The target is an actinobacteria/chloroflexi VLRF1 release factor domain-containing protein from Actinomycetes, with this sequence: MAQRIVEVAPERLDGWLERFEANNPGGEPQRVVNLERFDHSPLAVLLLRRGGYAVALAAEDGLLAHKVGSRHVQSRTAAGGWSQQRFARRRGNQADALVGAVQDHFVRILDGQPAPMALLVGGDKALAAEVLADPRLVHLTTLPSRAAYDIGDPKRSVLDETLRRSRRVRVTIEE

The starting design is a 63-residue minibinder: ERKLYKKKKEFDLDGKEVIIFLVYDEDENTLYIVIYFDDKLYPIIIKGGKKEVYLLFINFFDN

Predicted complex (target, then binder):
């Protein structure tokens, strides 16, 4: 039995299922064996590359809060105290303040909002993991999640498209 | 004020990228670990005695 996954926009799912059944009556030669939805709300969003970032909290009909920006080059000199400099040598020089800025922005946009029910994360895997290891943010990694690590530099258009794509229903088909 | 100490290791496990990022929060005596593997993030949060958590952080990647 071979299985494959098709991603279907949620607003098109009912029609898609009707056509699929008509083309495969009685589950032959193919049948749907699973529908995986990702419709949690609010959805916390972290998209981060060295060229840009987007952090957001998305509701069903739009963004409750967001921040989109380009690379921040201002170094942090005192964050985490005197041991920070020894550790930062493994991450390169202290000029990489992007992670700290994204962490602060993400904390700020989530503050005073309903608690996130899921996480959408993408961009640079190492930077995203570093952002989410912050004690104020690590709880987001316990939520249901989807990944989008194959995106370009986050701008508002990348945020909007990635968010839209994350909501697709994953349909598992068996033959 | 907030004393956060950080470590990272990246390696390959059977053709898949692994990234392990550690944050030791000295004031809360807590070690936060985020592991990336196969497009998923896995948190590990370790609380305990001050000496034990600190030593775990310092020696985490040692052979």
């Amino acid at each position: 039995m071979a299985q494959r996954i098709v991603e279907v926009a949620p607003e098109r799912l009912d029609g898609w299922l009707e056509r699929f059944e008509a083309n495969n009556p009685g589950g032959e030669p193919q049948r749907v064996v699973n529908l995986e939805r990702f419709d949690h709300s609010p959805l916390a969003v972290l998209l981060l590359r060295r060229g840009g970032y987007a952090v957001a909290l998305a509701a069903e009909d739009g963004l409750l809060a967001h921040k989109v920006g380009s690379r921040h080059v201002q170094s942090r000199t005192a964050a985490g105290g005197w041991s920070q400099q020894r550790f930062a040598r493994r991450r390169g020089n202290q000029a990489d303040a992007l992670v700290g800025a994204v962490q602060d922005h993400f904390v700020r946009i989530l503050d005073g909002q309903p608690a996130p029910m899921a996480l959408l994360v993408g961009g640079d895997k190492a930077l995203a993991a570093e952002v989410l290891a912050d004690p104020r943010l690590v709880h987001l990694t316990t939520l249901p999640s989807r990944a989008a690590y194959d995106i370009g530099d986050p701008k508002r258009s990348v945020l909007d498209e990635t968010l839209r794509r994350s909501r697709r229903v994953r349909v598992t088909i068996e033959e | 004020e907030r004393k956060l100490y950080k470590k990272k290791k990246e390696f390959d496990l059977d053709g898949k990228e692994v990234i392990i990022f550690l944050v030791y929060d000295e004031d809360e005596n807590t070690l936060y670990i985020v592991i990336y593997f196969d497009d998923k993030l896995y948190p590990i949060i370790i609380k305990g005695g001050k000496k034990e958590v600190y030593l775990l952080f310092i020696n985490f990647f040692d052979n």

The binder lays a four-stranded sheet against the target's helix around Lys125 to Ala133, also reaching Pro135, Val138, Thr141 and nearby strand and loop residues. All structures are models, and the effects on binding are predicted from them rather than measured. Each mutant is compared with the parent sequence, the best design up to that point. All mutations are in the binder.

Problem: Leu41, in binder strand 4, rests on target Val121 and Thr141. Can L41Y be regarded as beneficial for engaging the target?

Solution: Yes, it is predicted to be beneficial, and it enters the parent sequence. Tyr41 keeps both contacts, adds target Ala128, Ala129 and Leu132, and hydrogen-bonds to the backbone of target Lys125. The ring probably fills this nonpolar patch better while its hydroxyl anchors it.

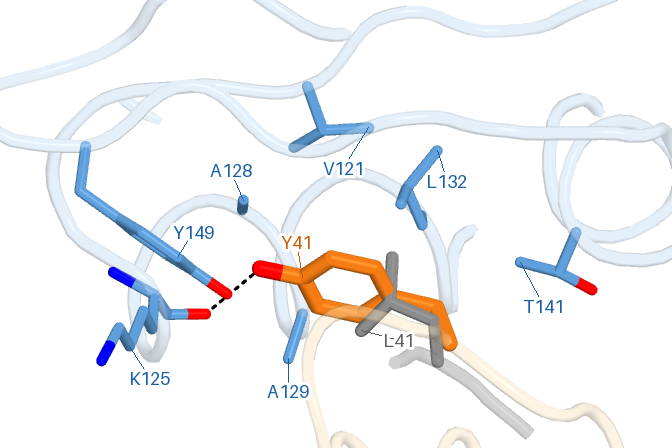
L41Y, with the old side chain gray, the new one orange, and target residues including Val121, Lys125 and Leu132 blue. Dashes in these pictures mark polar contacts in a single prediction; the text goes by what most predictions agree on, which may be fewer bonds.

Problem: Tyr36, in binder strand 3, lies against target Lys125 and Tyr149. Does Y36E disrupt association?

Solution: Yes, predicted association is severely disrupted. Glu36 forms a salt bridge with Lys125, as does binder Asp39, but the Tyr149 contact and binder Glu17's bridge to Lys125 disappear. Extra charge seems a poor substitute for aromatic packing.

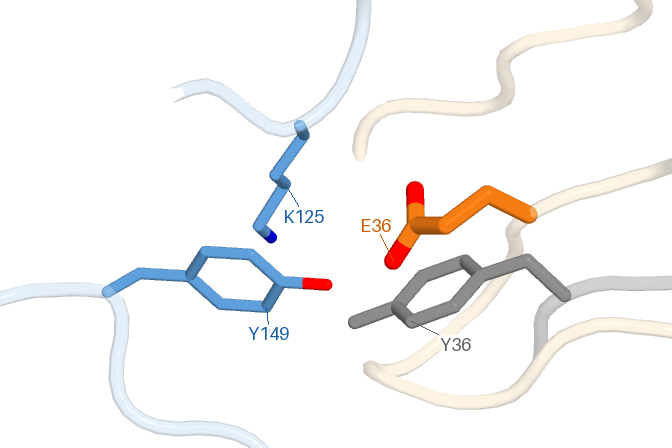
Y36E with target Lys125 and Tyr149.

Problem: Val34, in binder strand 3, contacts target Ala129 and Ala133. Would V34Y help or hurt the interaction?

Solution: The model says it would hurt badly. Tyr34 trades Ala129 for target Val138, and the binder shifts. Despite new contacts elsewhere, binder Glu17 and Ile19 both lose target Lys125. The ring is probably too bulky to sit against the helix.

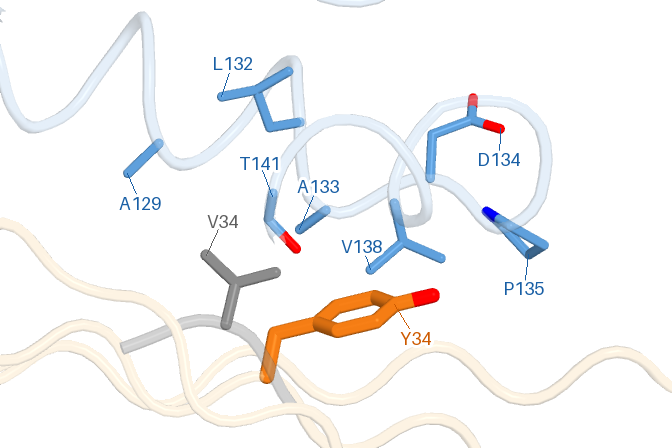
V34Y near target Ala129, Ala133 and Val138.

Problem: Binder Tyr36 packs against target Lys125 and Tyr149. Does Y36F give a stronger binder, a weaker binder or no change?

Solution: A stronger binder is predicted, and Phe36 joins the parent sequence. It touches the same two residues, so the contacts do not explain the gain, but they suggest the ring can do the job without a hydroxyl.

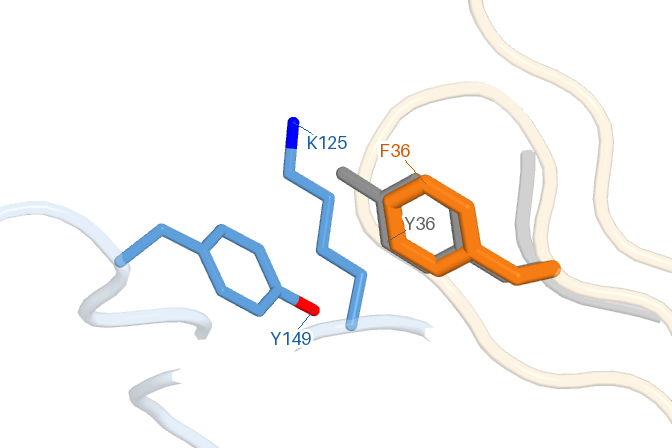
Y36F with target Lys125 and Tyr149.

Problem: Lys8, in binder strand 1, only grazes target Ala126. How does the K8V mutant bind compared with the parent sequence?

Solution: It is predicted to bind more weakly. Val8 finds no lasting contact, and the binder shifts, breaking the salt bridges from its Lys6 to target Glu130 and its Glu17 to target Lys125. Positive charge near Glu130 may help hold the sheet in position.

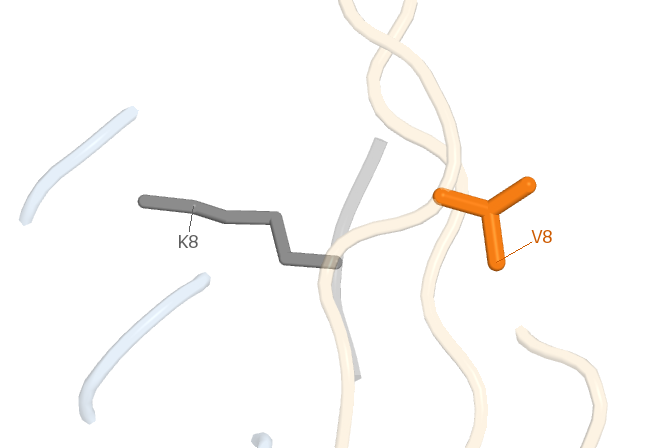
K8V, with the old binder overlaid on the new pose and no target residue close enough to draw.

Problem: Lys6, in binder strand 1, forms a salt bridge with target Glu130. Say whether K6E hurts or helps binding.

Solution: It hurts predicted binding greatly. Glu6 puts a negative charge beside Glu130, probably turning attraction into repulsion.

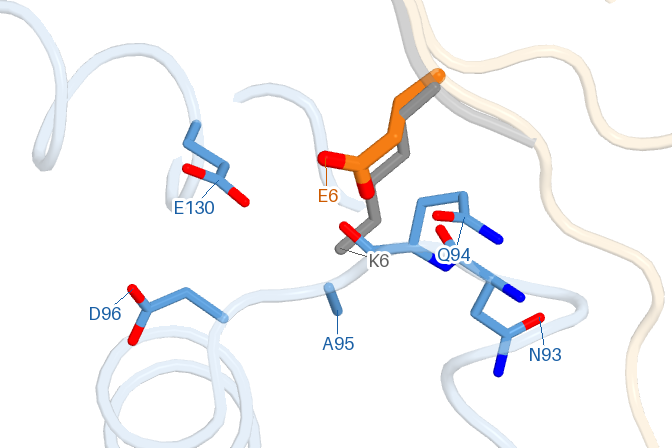
K6E near target Asp96 and Glu130.

Problem: Glu10, in binder strand 1, brushes target Ala126. Can E10R be regarded as beneficial?

Solution: No, it is predicted to be strongly detrimental. Arg10 also just brushes Ala126, so the contacts leave this unexplained.

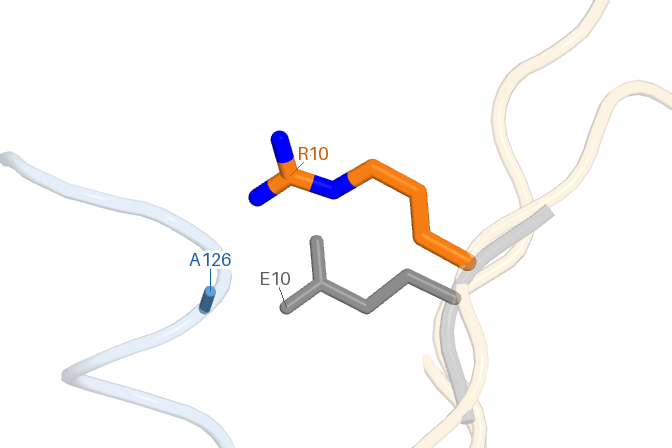
E10R with target Ala126.

Problem: Phe21, in binder strand 2, sits on target Ala129 and Glu130. Does F21V disrupt association?

Solution: No, predicted association is promoted, and the parent sequence takes Val21. It keeps both contacts and adds target Ala133, while binder Lys8 now packs against Glu130 and forms a salt bridge with it. The smaller side chain, well suited to a strand, probably lets the helix settle closer.

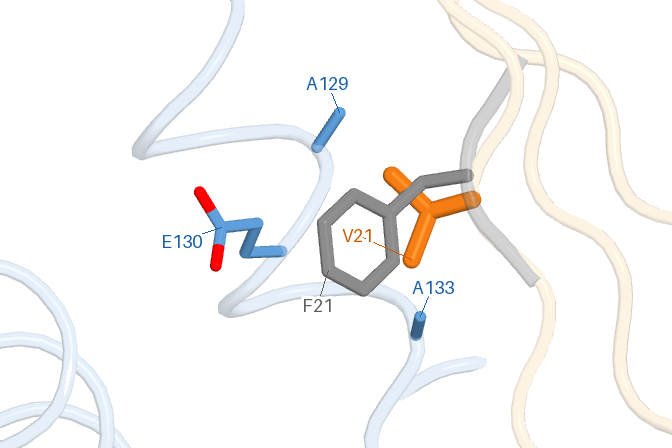
F21V with target Ala129, Glu130 and Ala133.

Problem: Lys40, in binder strand 4, makes glancing contact with target Ser145. Would K40R help or hurt?

Solution: Neither, really, in the prediction, so Lys40 stays. Arg40 skims target Thr141, Leu143 and Ser145, apparently too lightly to matter.

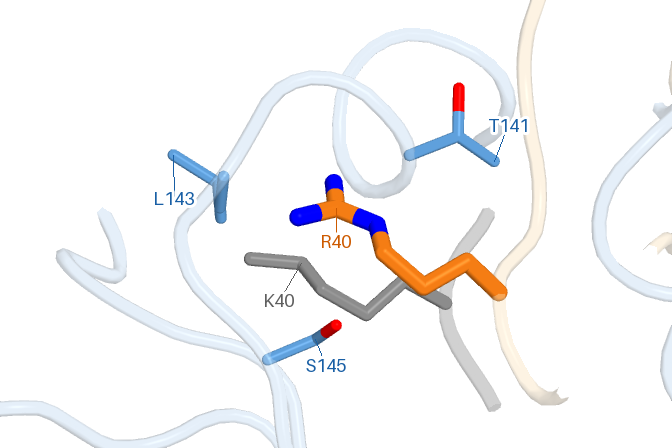
K40R with target Thr141, Leu143 and Ser145.

Problem: Pro43, in binder strand 4, rests against target Thr141. Sort P43E into one of three bins: stronger, weaker or no change.

Solution: Much weaker, as predicted. The mutant cannot be placed on the target with confidence, so its contacts are unknown. A charged, flexible side chain may suit this largely nonpolar spot less well than proline's compact ring.

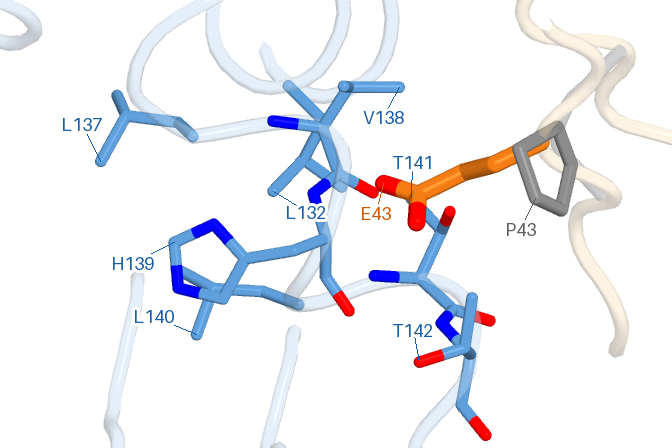
P43E, overlaid on the earlier design's pose, near target Leu132, Val138 and Thr141.

Problem: Binder Tyr41 contacts target Val121, Ala128, Ala129, Leu132 and Thr141, and hydrogen-bonds to the Lys125 backbone. How does the Y41L mutant compare with the parent sequence?

Solution: It is expected to bind more weakly. Leu41 retains only Thr141, which suggests that tyrosine's reach and hydrogen bond still matter in this background.

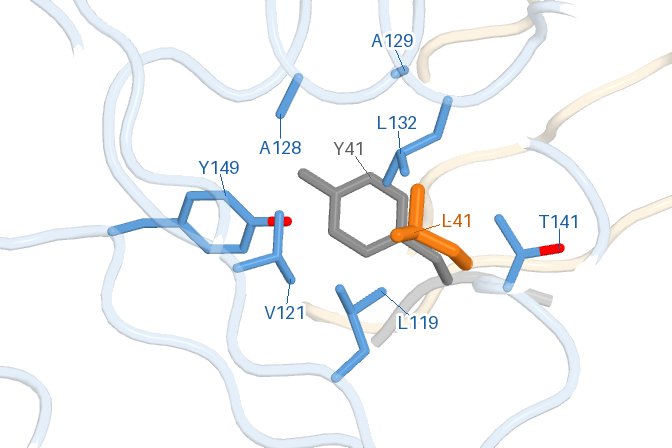
Y41L near target Val121, Leu132 and Thr141.

Problem: Asp39, in a binder loop, leans on target Tyr149. Say whether D39E hurts or helps.

Solution: Neither is predicted, and Asp39 is kept. Glu39 preserves the packing and adds a backbone hydrogen bond with Tyr149, perhaps worth little where water can compete for it.

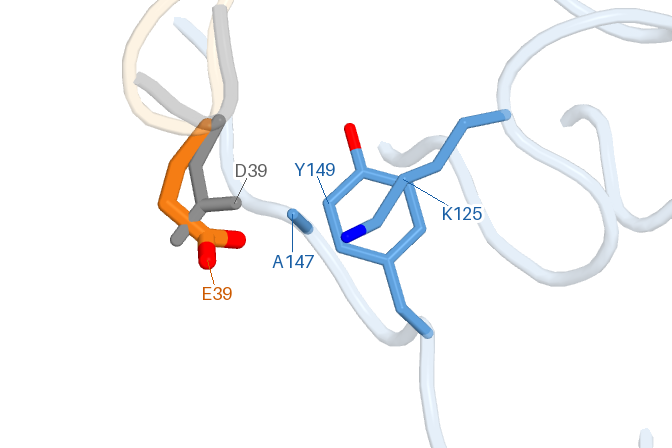
D39E with target Lys125, Ala147 and Tyr149.

Problem: Binder Tyr41 covers the target patch around Val121 and Leu132 and bonds to the Lys125 backbone. Can Y41W be regarded as beneficial?

Solution: No, the computed effect is highly detrimental. Trp41 packs against the same residues but loses the hydrogen bond. Since it fares poorly with all that packing intact, the site probably rewards tyrosine's shape and hydroxyl rather than bulk.

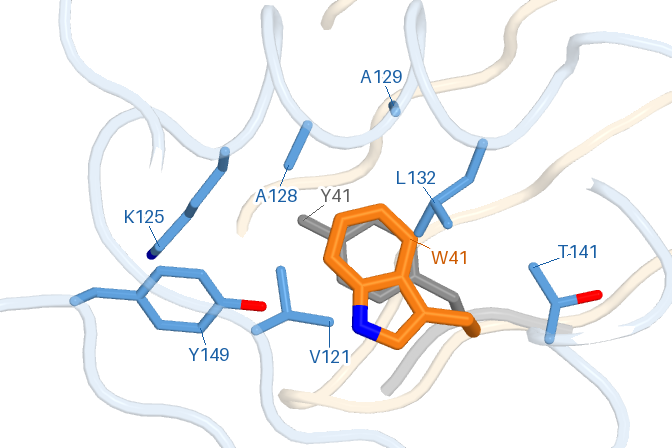
Y41W near target Val121, Lys125 and Leu132.

Problem: Binder Phe36 touches target Lys125 and Tyr149. Does F36Y disrupt association?

Solution: No, predicted association is essentially unaffected, and Phe36 remains. Tyr36 keeps both contacts, although the pose shifts. Phenylalanine's earlier advantage does not recur with Val21 present, so the safer inference is that either ring serves.

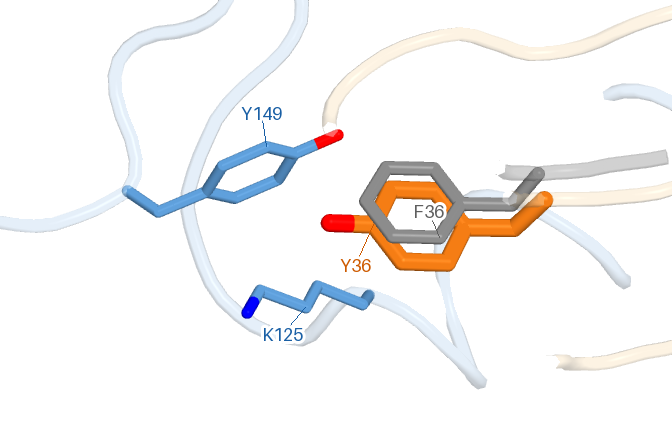
F36Y with target Lys125 and Tyr149.

Problem: Arg2, near the binder's N-terminus, lies on target Pro135. Would R2H help or hurt?

Solution: Neither, according to the model, so Arg2 stays. His2 has no persistent contact, suggesting that this peripheral touch contributes little.

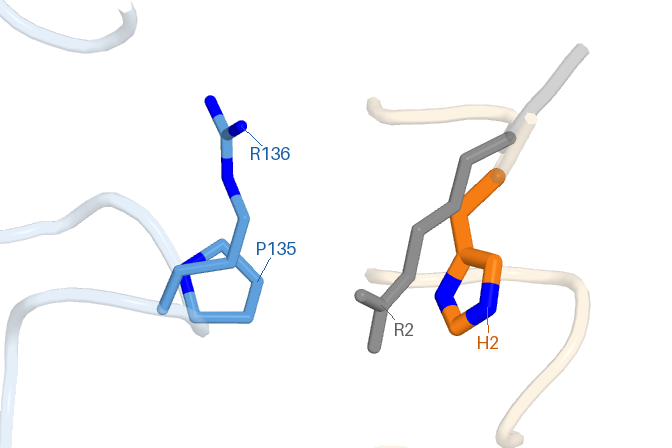
R2H with target Pro135 and Arg136.

Problem: Binder Lys6 has no stable target contact in the current parent sequence. Does K6V give a stronger binder, a weaker binder or no change?

Solution: A weaker binder is predicted, even though Val6 gains packing against target Gln94 and Ala95. Lysine may offer a longer-range attraction to target Glu130 and Asp96, which would also fit the larger penalty for glutamate here.

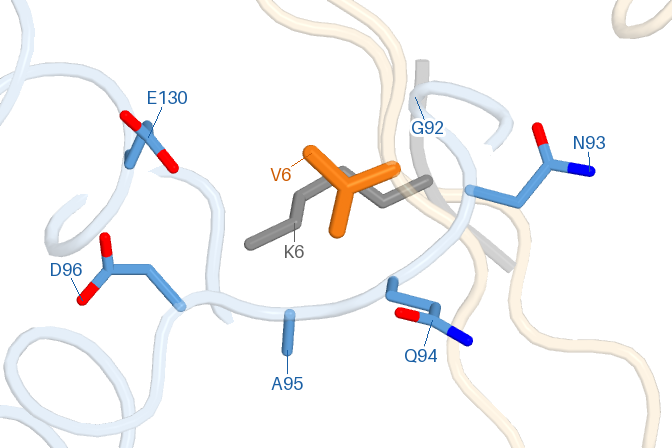
K6V near target Gln94, Ala95, Asp96 and Glu130.

Problem: Binder Asp39 rests on target Tyr149. How does the D39N mutant bind compared with the parent sequence?

Solution: It is predicted to bind about equally, and is not carried forward. Asn39 keeps the Tyr149 contact, so negative charge appears dispensable here.

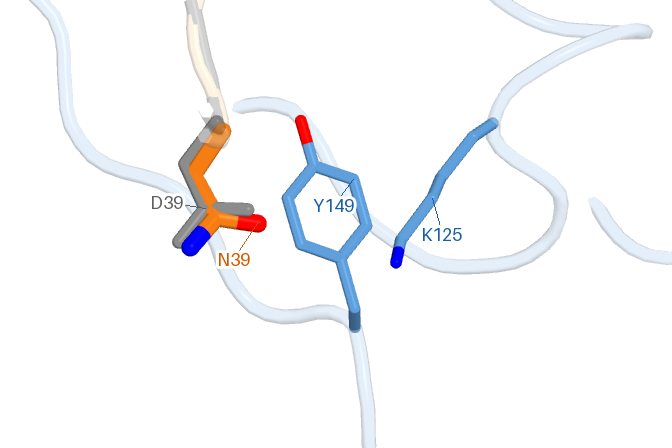
D39N with target Lys125 and Tyr149.

Problem: Ile19, in binder strand 2, packs against target Lys125 and Ala126. Say whether I19G hurts or helps.

Solution: It hurts predicted binding. Gly19 loses both contacts, and the salt bridge to Lys125 passes from binder Glu17 to Asp39. Removing the side chain probably leaves a gap, and glycine may also loosen the strand.

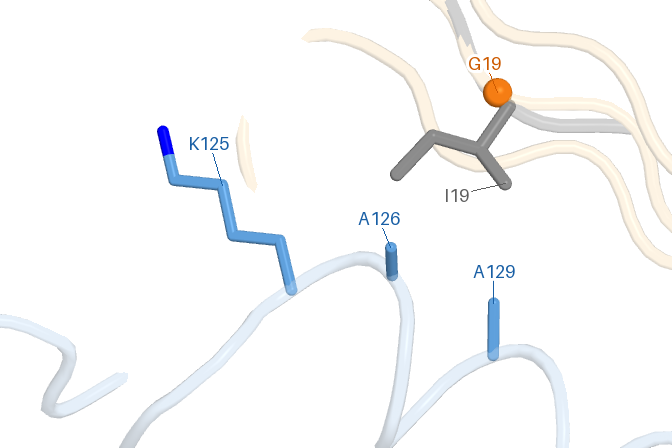
I19G with target Lys125, Ala126 and Ala129.

The best design overall carries F21V, Y36F and L41Y. It has a confidently modelled interface and is predicted to bind far better than the starting design.

Its sequence is: ERKLYKKKKEFDLDGKEVIIVLVYDEDENTLYIVIFFDDKYYPIIIKGGKKEVYLLFINFFDN

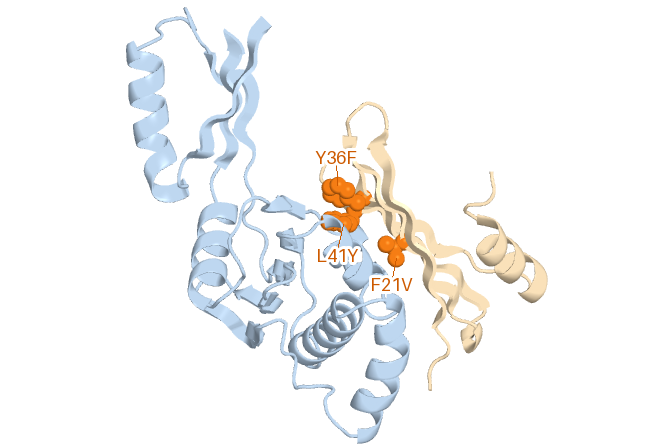
The final complex, with the target pale blue, the binder pale orange and the side chains that differ from the start as orange spheres.

For this target, the predictions favor a close-fitting nonpolar sheet bordered by complementary charges. At binder position 41 they favor tyrosine, which covers the target's Val121 and Leu132 patch and bonds to its Lys125 backbone, over both leucine and tryptophan. Against target Ala129 and Ala133 they favor compact valines at 21 and 34 over aromatic rings. Position 36 suits phenylalanine or tyrosine against target Lys125 and Tyr149, with Ile19 supporting the helix and Pro43 meeting target Thr141.

Around this core, the predictions favor keeping binder Lys6 and Lys8 near target Glu130, and the best design retains the salt bridge from its Glu17 to target Lys125. Binder positions 2, 39 and 40 tolerate the conservative changes tried. The changes predicted to be worth avoiding are glutamate at 6, 36 or 43, arginine at 10, glycine at 19, and added bulk at 34 or beyond tyrosine at 41.